# Mutating a minibinder against intraflagellar transport protein 81 homolog

Target sequence: MSLDSLNFIIQNLNSPPFNCNTSLIAFDLWSPTTLLQQLSDVISWITQTDNVDVTKETPDETALRLLYYLKILKFNPPTDIDDLEEWRSGLVEGAKRSVYPVLFYIFSNVEILKQRAYLAKYLVKVVPFCF

Starting binder: MSALERVKQKALDEILEAGEKYGMSFEVMKRHNRLSIAIIKKYGETLSPEELMRLLRRARREFVERFLRERRRQ

Backbone model:
Amino acid sequence: MSLDSLNFIIQNLNSPPFNCNTSLIAFDLWSPTTLLQQLSDVISWITQTDNVDVTKETPDETALRLLYYLKILKFNPPTDIDDLEEWRSGLVEGAKRSVYPVLFYIFSNVEILKQRAYLAKYLVKVVPFCF
Amino acid sequence: MSALERVKQKALDEILEAGEKYGMSFEVMKRHNRLSIAIIKKYGETLSPEELMRLLRRARREFVERFLRERRRQ
């Protein structure tokens, strides 16, 4: 990931509502758990859902929840099966290689993703009439 | 993911695509979403996923045509 992309992510993390007050060096030193928690909070923010404490979930629970929302937000994970499994594993580990592309995607598309999440909330709940 | 869930996801994609393509406000996109919801409610149990998707796309074409017609009259 380019330096410009990292600066863009950091600029957004330093803005409301996150106000992380971080830098390139400080951000690089974040623990995997801190980075995963930040991703979870960004996803909750864009989807207008309550924050979830990732330390109180199993890795499987975190994976299911984050992947559900990323599918709604149309994030395109790797298509190759081996790359996909590595990406999923990295996501729940809080690995930069998996988390940074997701943060960049969300922050690059904030307005349309907020709209998408809002519309999805009502469309997903639709139950057809039984006849 | 069920077939109905796949139809819902594709419908959502197409609502947002139409909004971008034709410059629809979010309020117009919400109306489009309500139309799609109504069609899925009414026909989602009786139509195949393919038939349901064709109906949703036909309704979208009519919705877009009305939107463009109304905009020209302003």

The target is intraflagellar transport protein 81 homolog from Strongyloidea, possibly a single domain of it. The site is mostly helical, with a hydrophobic stretch (Tyr118, Leu119, Ala120, Tyr122, Leu123, Val124 and Val126) beside the positively charged Lys74 and Arg116. The 74-residue binder meets it mainly through the first two of its three helices.

All structures here are predicted, and every change in binding is a model's estimate, not a measurement. Each candidate is built on and compared with the incumbent, the best design so far.

## Candidate 1

With Gln9Ser and Phe26Trp, the binder is predicted to bind more weakly. Position 9, on helix 1, only grazes the target as either glutamine or serine. On helix 2, Trp26 meets the same target residues as Phe26: Gln115, Tyr118 and Leu119. The larger ring gains no new partner, but the contacts do not explain the decline. The starting design remains the incumbent.

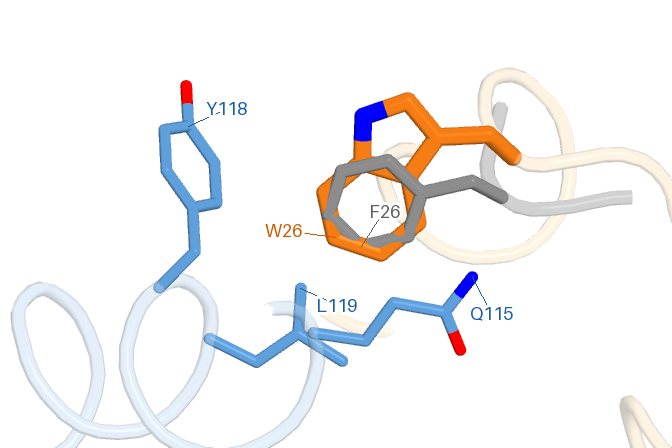
Phe26Trp beside target Gln115, Tyr118 and Leu119, with the old side chain gray, the new one orange and target residues blue. These views use one predicted model apiece and draw its polar contacts as dashes; some don't hold up in repeat predictions, and the text doesn't count them.

## Candidate 2

The predicted effect of Asp13Leu and Lys41Ser is strongly negative, and the binder can no longer be placed reliably. In the incumbent, Asp13 on helix 1 forms salt bridges with target Lys74 and Arg116, while Lys41 on helix 2 shares a backbone hydrogen bond with target Phe129. Leucine cannot pair with those positive charges, a plausible cause, although neither mutation is tested alone.

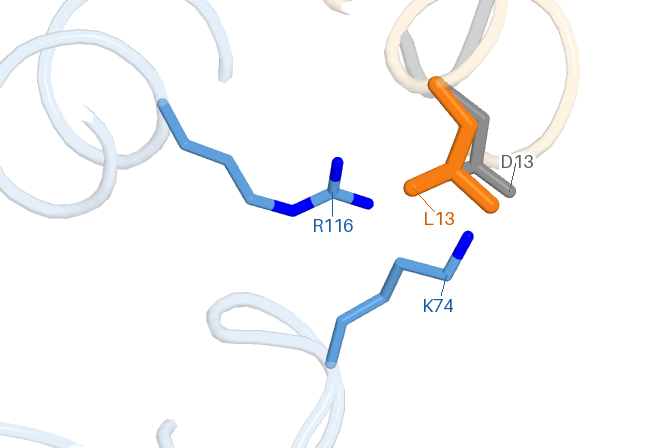
Asp13Leu laid onto the earlier design's pose, with target Lys74 and Arg116.

## Candidate 3

Leu12Phe and Leu16Phe, both on helix 1, give a candidate predicted to bind far more weakly. Binder Leu12 normally rests against target Arg116, Leu119 and Ala120, and binder Leu16 against Arg116 and Leu119. No dependable arrangement emerges with the phenylalanines, perhaps because the rigid rings together crowd a surface that leucines fit closely.

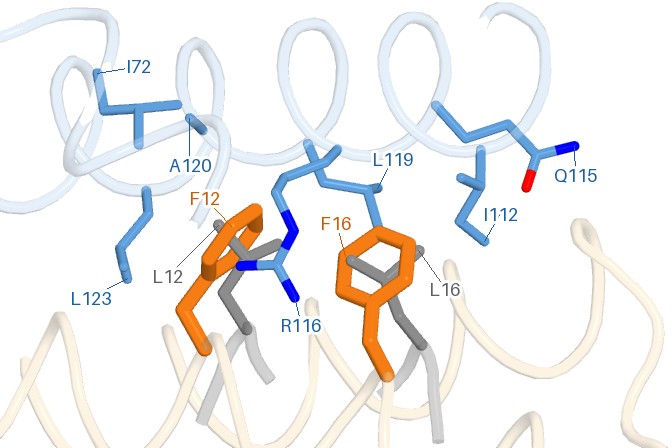
Leu12Phe and Leu16Phe among target residues including Ile112, Arg116, Leu119 and Ala120.

## Candidate 4

Lys30Pro and Ile40Leu, both on helix 2, have a large negative predicted effect. Before mutation, binder Lys30 lies against target Tyr118 and binder Ile40 against target Val126; afterward, the binding geometry is uncertain. Proline lacks the amide hydrogen needed for helical hydrogen bonding, so it is a likelier culprit than the conservative leucine.

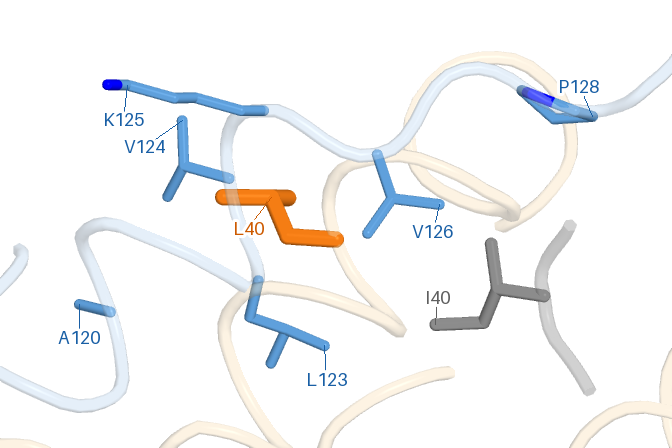
Ile40Leu overlaid on the earlier design's pose, near target Leu123, Val126 and Pro128.

## Candidate 5

Carrying Gln9Trp and Val64Ile, this candidate is predicted to bind more tightly. Where binder Gln9 only skims the surface, Trp9 settles against target Ile72 and Val124, although binder Lys8 loses touch with target Leu123. Position 64, on helix 3, has no lasting target contact in either form. The broad indole covering hydrophobic side chains may explain the gain, but an internal contribution from Ile64 cannot be excluded. Both mutations pass into the new incumbent.

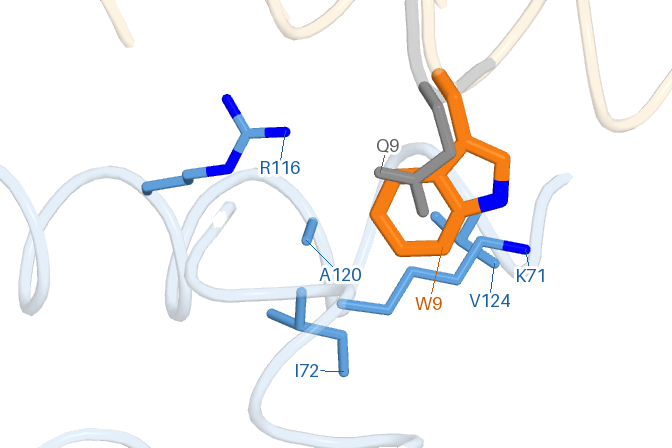
Gln9Trp with target Lys71, Ile72, Arg116, Ala120 and Val124.

## Candidate 6

For Trp9Glu with Lys41Asp, the predicted effect is negative. Glu9 gives up the indole's close fit against target Ile72 and Val124, and Asp41 loses the lysine's contacts with target Val126 and Phe129. Binder Lys8 also stops hydrogen bonding to the target backbone. Carboxylates are costly to remove from water and probably suit these nonpolar patches poorly.

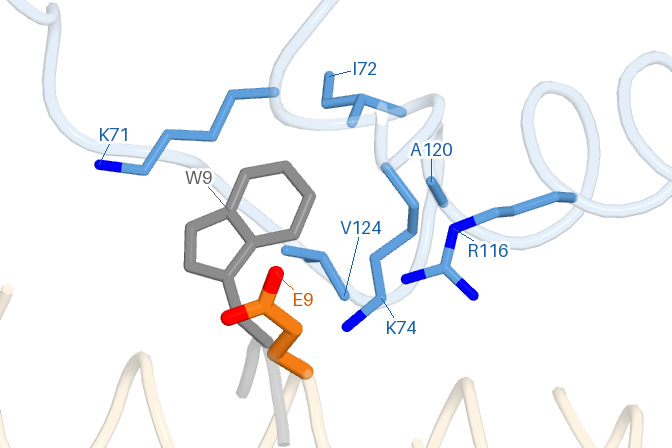
Trp9Glu among target residues including Lys71, Ile72, Arg116 and Val124.

## Candidate 7

Tyr43His on binder helix 2 and Arg72Ala on binder helix 3 leave predicted binding essentially unchanged. Neither position engages the target consistently before or after, which may be why the changes in size and charge are tolerated. The incumbent is kept without them.

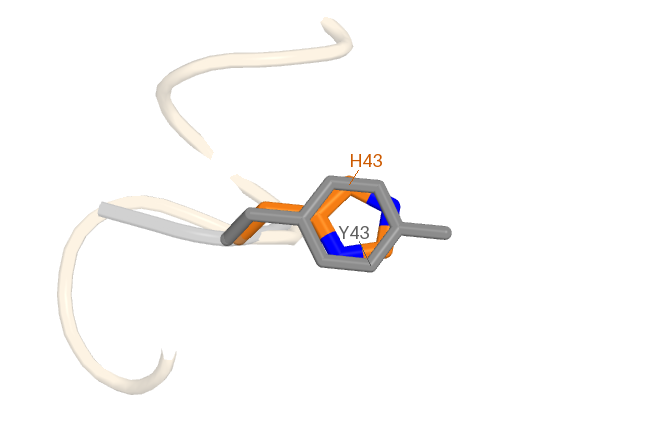
Tyr43His, with no target residue near enough to be drawn.

## Candidate 8

Leu16Ile and Phe26Leu yield a binder predicted to bind more weakly. Ile16 keeps target Ile112 and Arg116 but loses Leu119, while Leu26 keeps target Gln115 but loses Tyr118 and Leu119. New contacts from binder Glu20 to target Ile112 and binder Met29 to target Gln115 apparently do not compensate. Both replacements are hydrophobic, so shape and reach seem to matter around target Leu119.

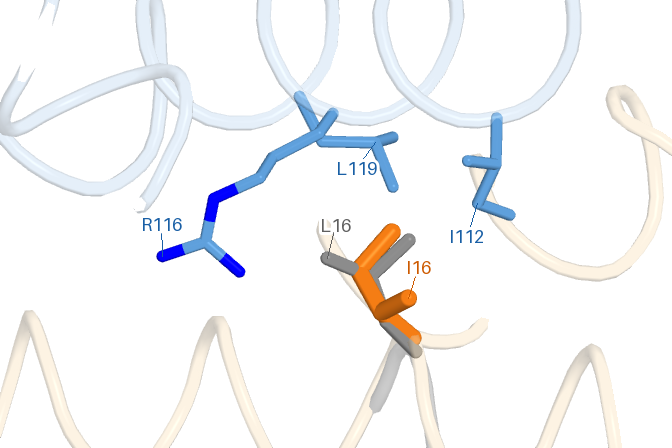
Leu16Ile beside target Ile112, Arg116 and Leu119.

## Candidate 9

The predicted effect of Lys41Gln and Thr46Ser is neutral. Gln41 no longer lies against target Phe129, but keeps the backbone hydrogen bond to it and still touches target Val126. Binder position 46, in a loop, stays off the interface. A positive charge at position 41 thus appears dispensable, as fits a bond between main-chain atoms. The incumbent stands.

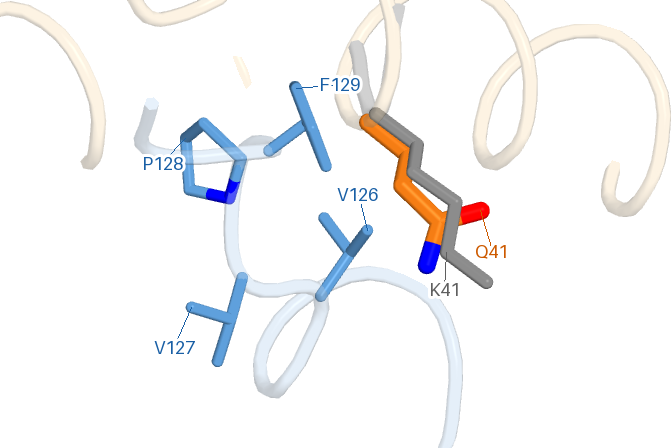
Lys41Gln alongside target Val126, Val127, Pro128 and Phe129.

## Candidate 10

With Ile40Tyr and Lys41Tyr, the design is predicted to bind much more weakly. Position 40 switches from target Val126 to Leu123, and Tyr41 merely brushes target Val126, without the backbone bond to Phe129. Helix 1 contacts change too, with binder Lys8 trading target Val124 for Val127. The adjacent bulky rings may disturb how the target's C-terminal stretch lies against the binder.

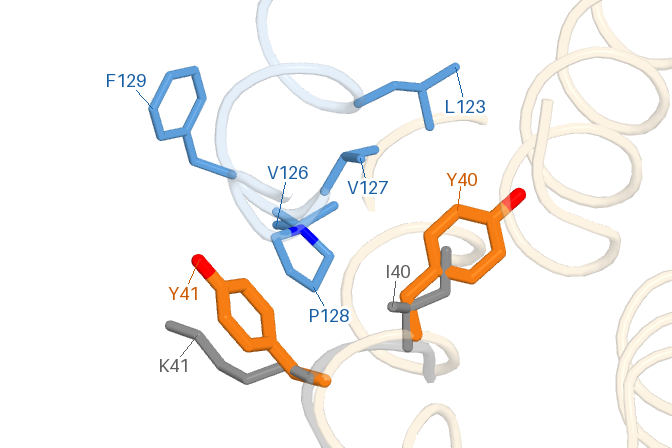
Ile40Tyr and Lys41Tyr with target Leu123 and Val126 through Phe129.

## Candidate 11

Ile37Val and Glu45Asp make no appreciable difference to predicted binding. On helix 2, Val37 is a carbon smaller than isoleucine yet still reaches target Tyr122, Leu123 and Val126. In the following loop, binder Glu45 rests on target Cys130, whereas the shorter Asp45 only grazes that region. Modest trimming seems tolerated here, but neither mutation is carried forward.

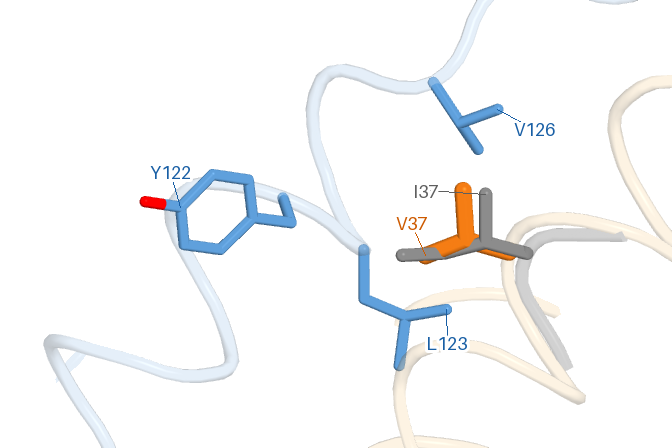
Ile37Val beside target Tyr122, Leu123 and Val126.

## Candidate 12

Trp9Leu combined with Lys41Pro has a strongly negative predicted effect. Leu9 meets target Lys71 instead of Ile72 and Val124, suggesting that hydrophobicity alone does not replace the indole. Pro41 loses the lysine's contacts, including the backbone bond to target Phe129, and may distort helix 2. Binder Lys8 also lets go of target Val126. Either mutation could account for much of the loss.

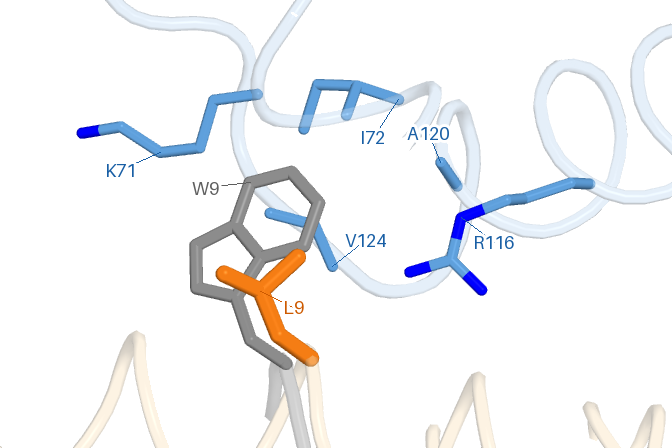
Trp9Leu with target Lys71, Ile72, Arg116, Ala120 and Val124.

## Candidate 13

The candidate bearing Lys30Tyr and Gly44Lys is predicted to bind far more weakly. Tyr30 keeps target Tyr118, adds Leu119 and Tyr122, and hydrogen bonds to the latter. Binder loop position 44 shifts its faint contact from target Pro128 to Val126, while binder Lys8 loses target Val124. Glycine permits backbone angles that lysine disfavors, so loop strain is one possible cause. A richer set of local contacts does not guarantee a better prediction.

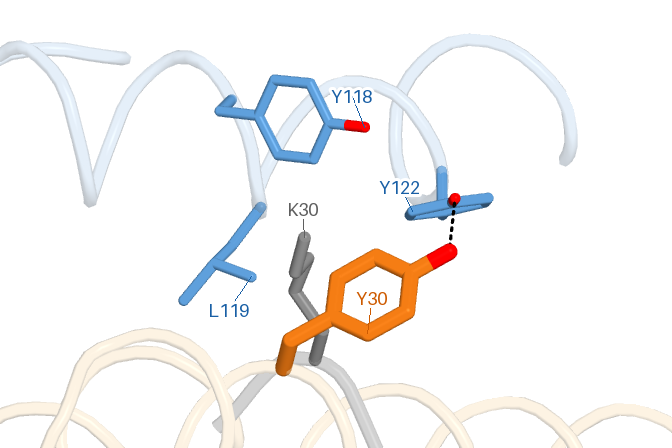
Lys30Tyr next to target Tyr118, Leu119 and Tyr122.

## Candidate 14

For Lys8Glu and Leu12Phe, the predicted effect is sharply negative, with no trustworthy placement of the binder. The incumbent's Lys8, on helix 1, hydrogen bonds to the backbone of target Val124 and Val126, and a glutamate side chain cannot donate such bonds. Binder Leu12 nestles among target Arg116, Leu119, Ala120 and Leu123. As in candidate 3, phenylalanine may be too large there, though it is again not tested alone.

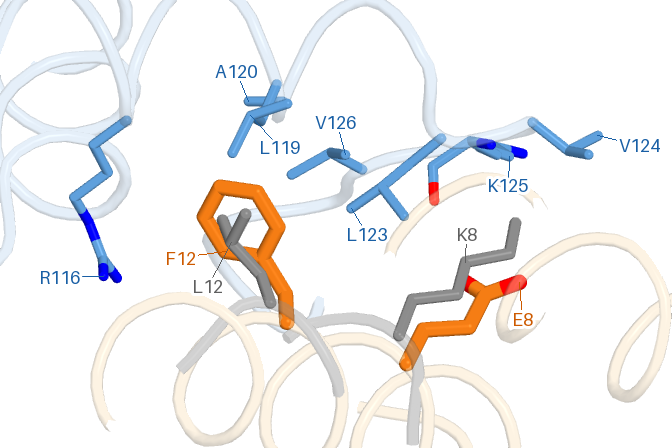
Leu12Phe and Lys8Glu near target residues including Arg116, Leu119, Val124 and Val126.

## Candidate 15

Lys8Leu and Leu12Trp produce a design predicted to bind much more weakly. Leu8 touches target Val127 but forfeits the lysine's hydrogen bonds. Trp12 keeps the leucine's partners, extends to target Ile72 and Lys74, and hydrogen bonds to the backbone of target Arg116. Meanwhile, binder Asp13 loses its salt bridge to that arginine, and binder Lys41 its bond to target Phe129. The large ring may win its contacts at the expense of others.

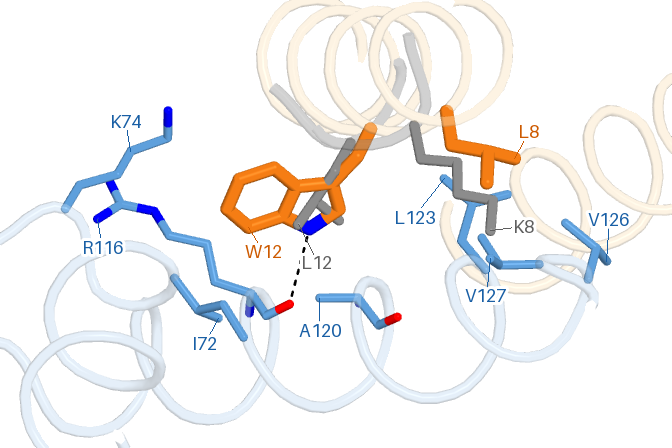
Leu12Trp and Lys8Leu with target residues including Ile72, Lys74, Arg116 and Val127.

## Candidate 16

The predicted effect of Met29Leu and Leu55Ala is positive. Position 29, on helix 2, only skims target Gln115 and Leu119 in either form, and position 55, on helix 3, stays off the interface. Elsewhere, binder Trp9 adds target Ala120 and Val126, while binder Lys8 loses its hydrogen bonds to the target backbone and binder Leu4 leaves target Pro128. The helices may settle differently, but the contacts give no clear explanation. The incumbent takes on both mutations.

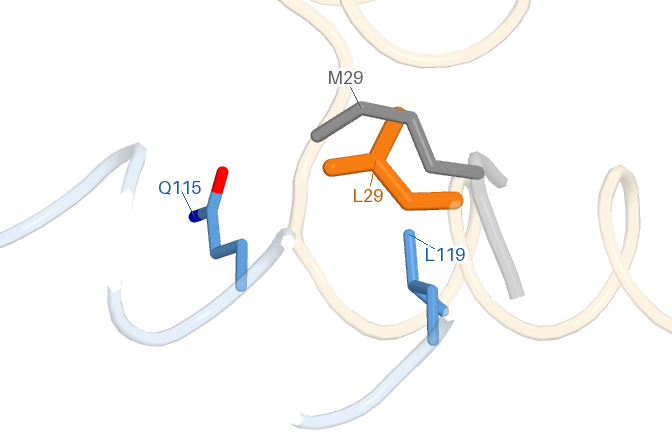
Met29Leu beside target Gln115 and Leu119.

## Candidate 17

With Trp9Glu and Leu16Phe, the binder is predicted to bind more weakly. Glu9 forms a salt bridge with target Lys71 but abandons target Ile72, Ala120, Val124 and Val126. Phe16 adds target Gln115 and Leu119 to Ile112 and Arg116, while binder Leu12 loses target Leu123. The new interactions probably fail to repay the loss of the indole's hydrophobic coverage.

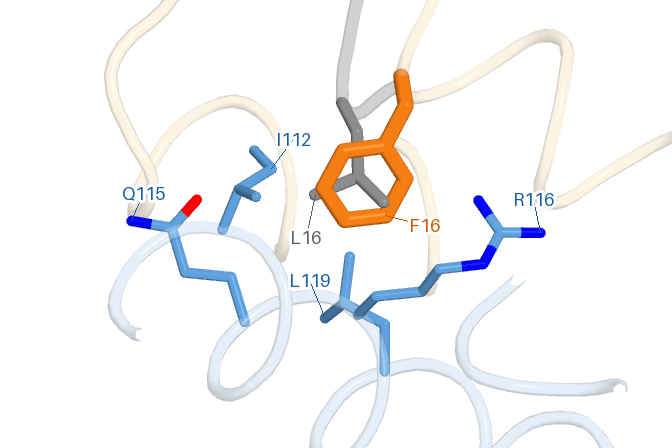
Leu16Phe with target Ile112, Gln115, Arg116 and Leu119.

## The final design

Candidate 16 is the best overall. It carries Gln9Trp, Met29Leu, Leu55Ala and Val64Ile, has a confidently modelled interface, and is predicted to bind far more tightly than the starting design.

Final binder: MSALERVKWKALDEILEAGEKYGMSFEVLKRHNRLSIAIIKKYGETLSPEELMRALRRARREFIERFLRERRRQ

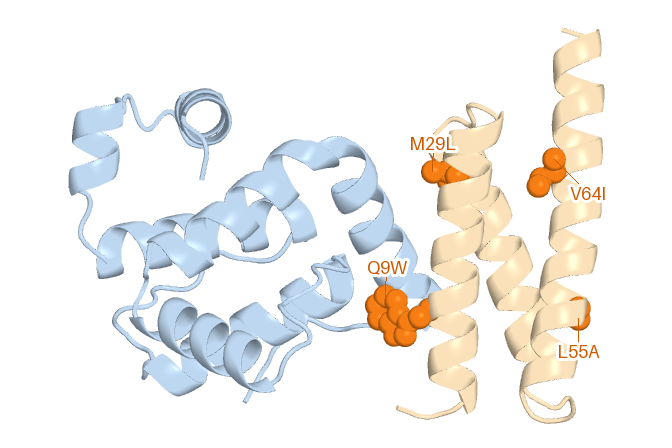
The final complex, with the target pale blue, the binder pale orange and side chains that differ from the start as orange spheres.

## What this target wants from a binder

Because the mutations come in pairs, preferences at single positions are inferences. On binder helix 1, the predictions favor tryptophan at 9 to cover target Ile72, Ala120, Val124 and Val126, leucines at 12 and 16 along the target helix, and aspartate at 13 to pair with target Lys74 and Arg116. Lysine remains the preferred residue at 8, although the final design does without its hydrogen bonds.

On binder helix 2, they favor phenylalanine at 26 against target Gln115, Tyr118 and Leu119, and isoleucine or valine at 37 against target Tyr122 and Leu123. Binder Lys30 rests on target Tyr118, and binder Asn33, never varied, hydrogen bonds to the backbone of target Leu119. Position 41 accepts lysine or glutamine, though it is not among the final design's steady contacts.

The predictions disfavor designs with aromatics at binder position 12, paired tyrosines at 40 and 41, prolines in helix 2, acidic residues at 8, 9 or 41, leucine in place of Asp13, or Tyr30 together with Lys44. Added bulk fares best where the interface is loosely filled, and poorly where side chains already fit.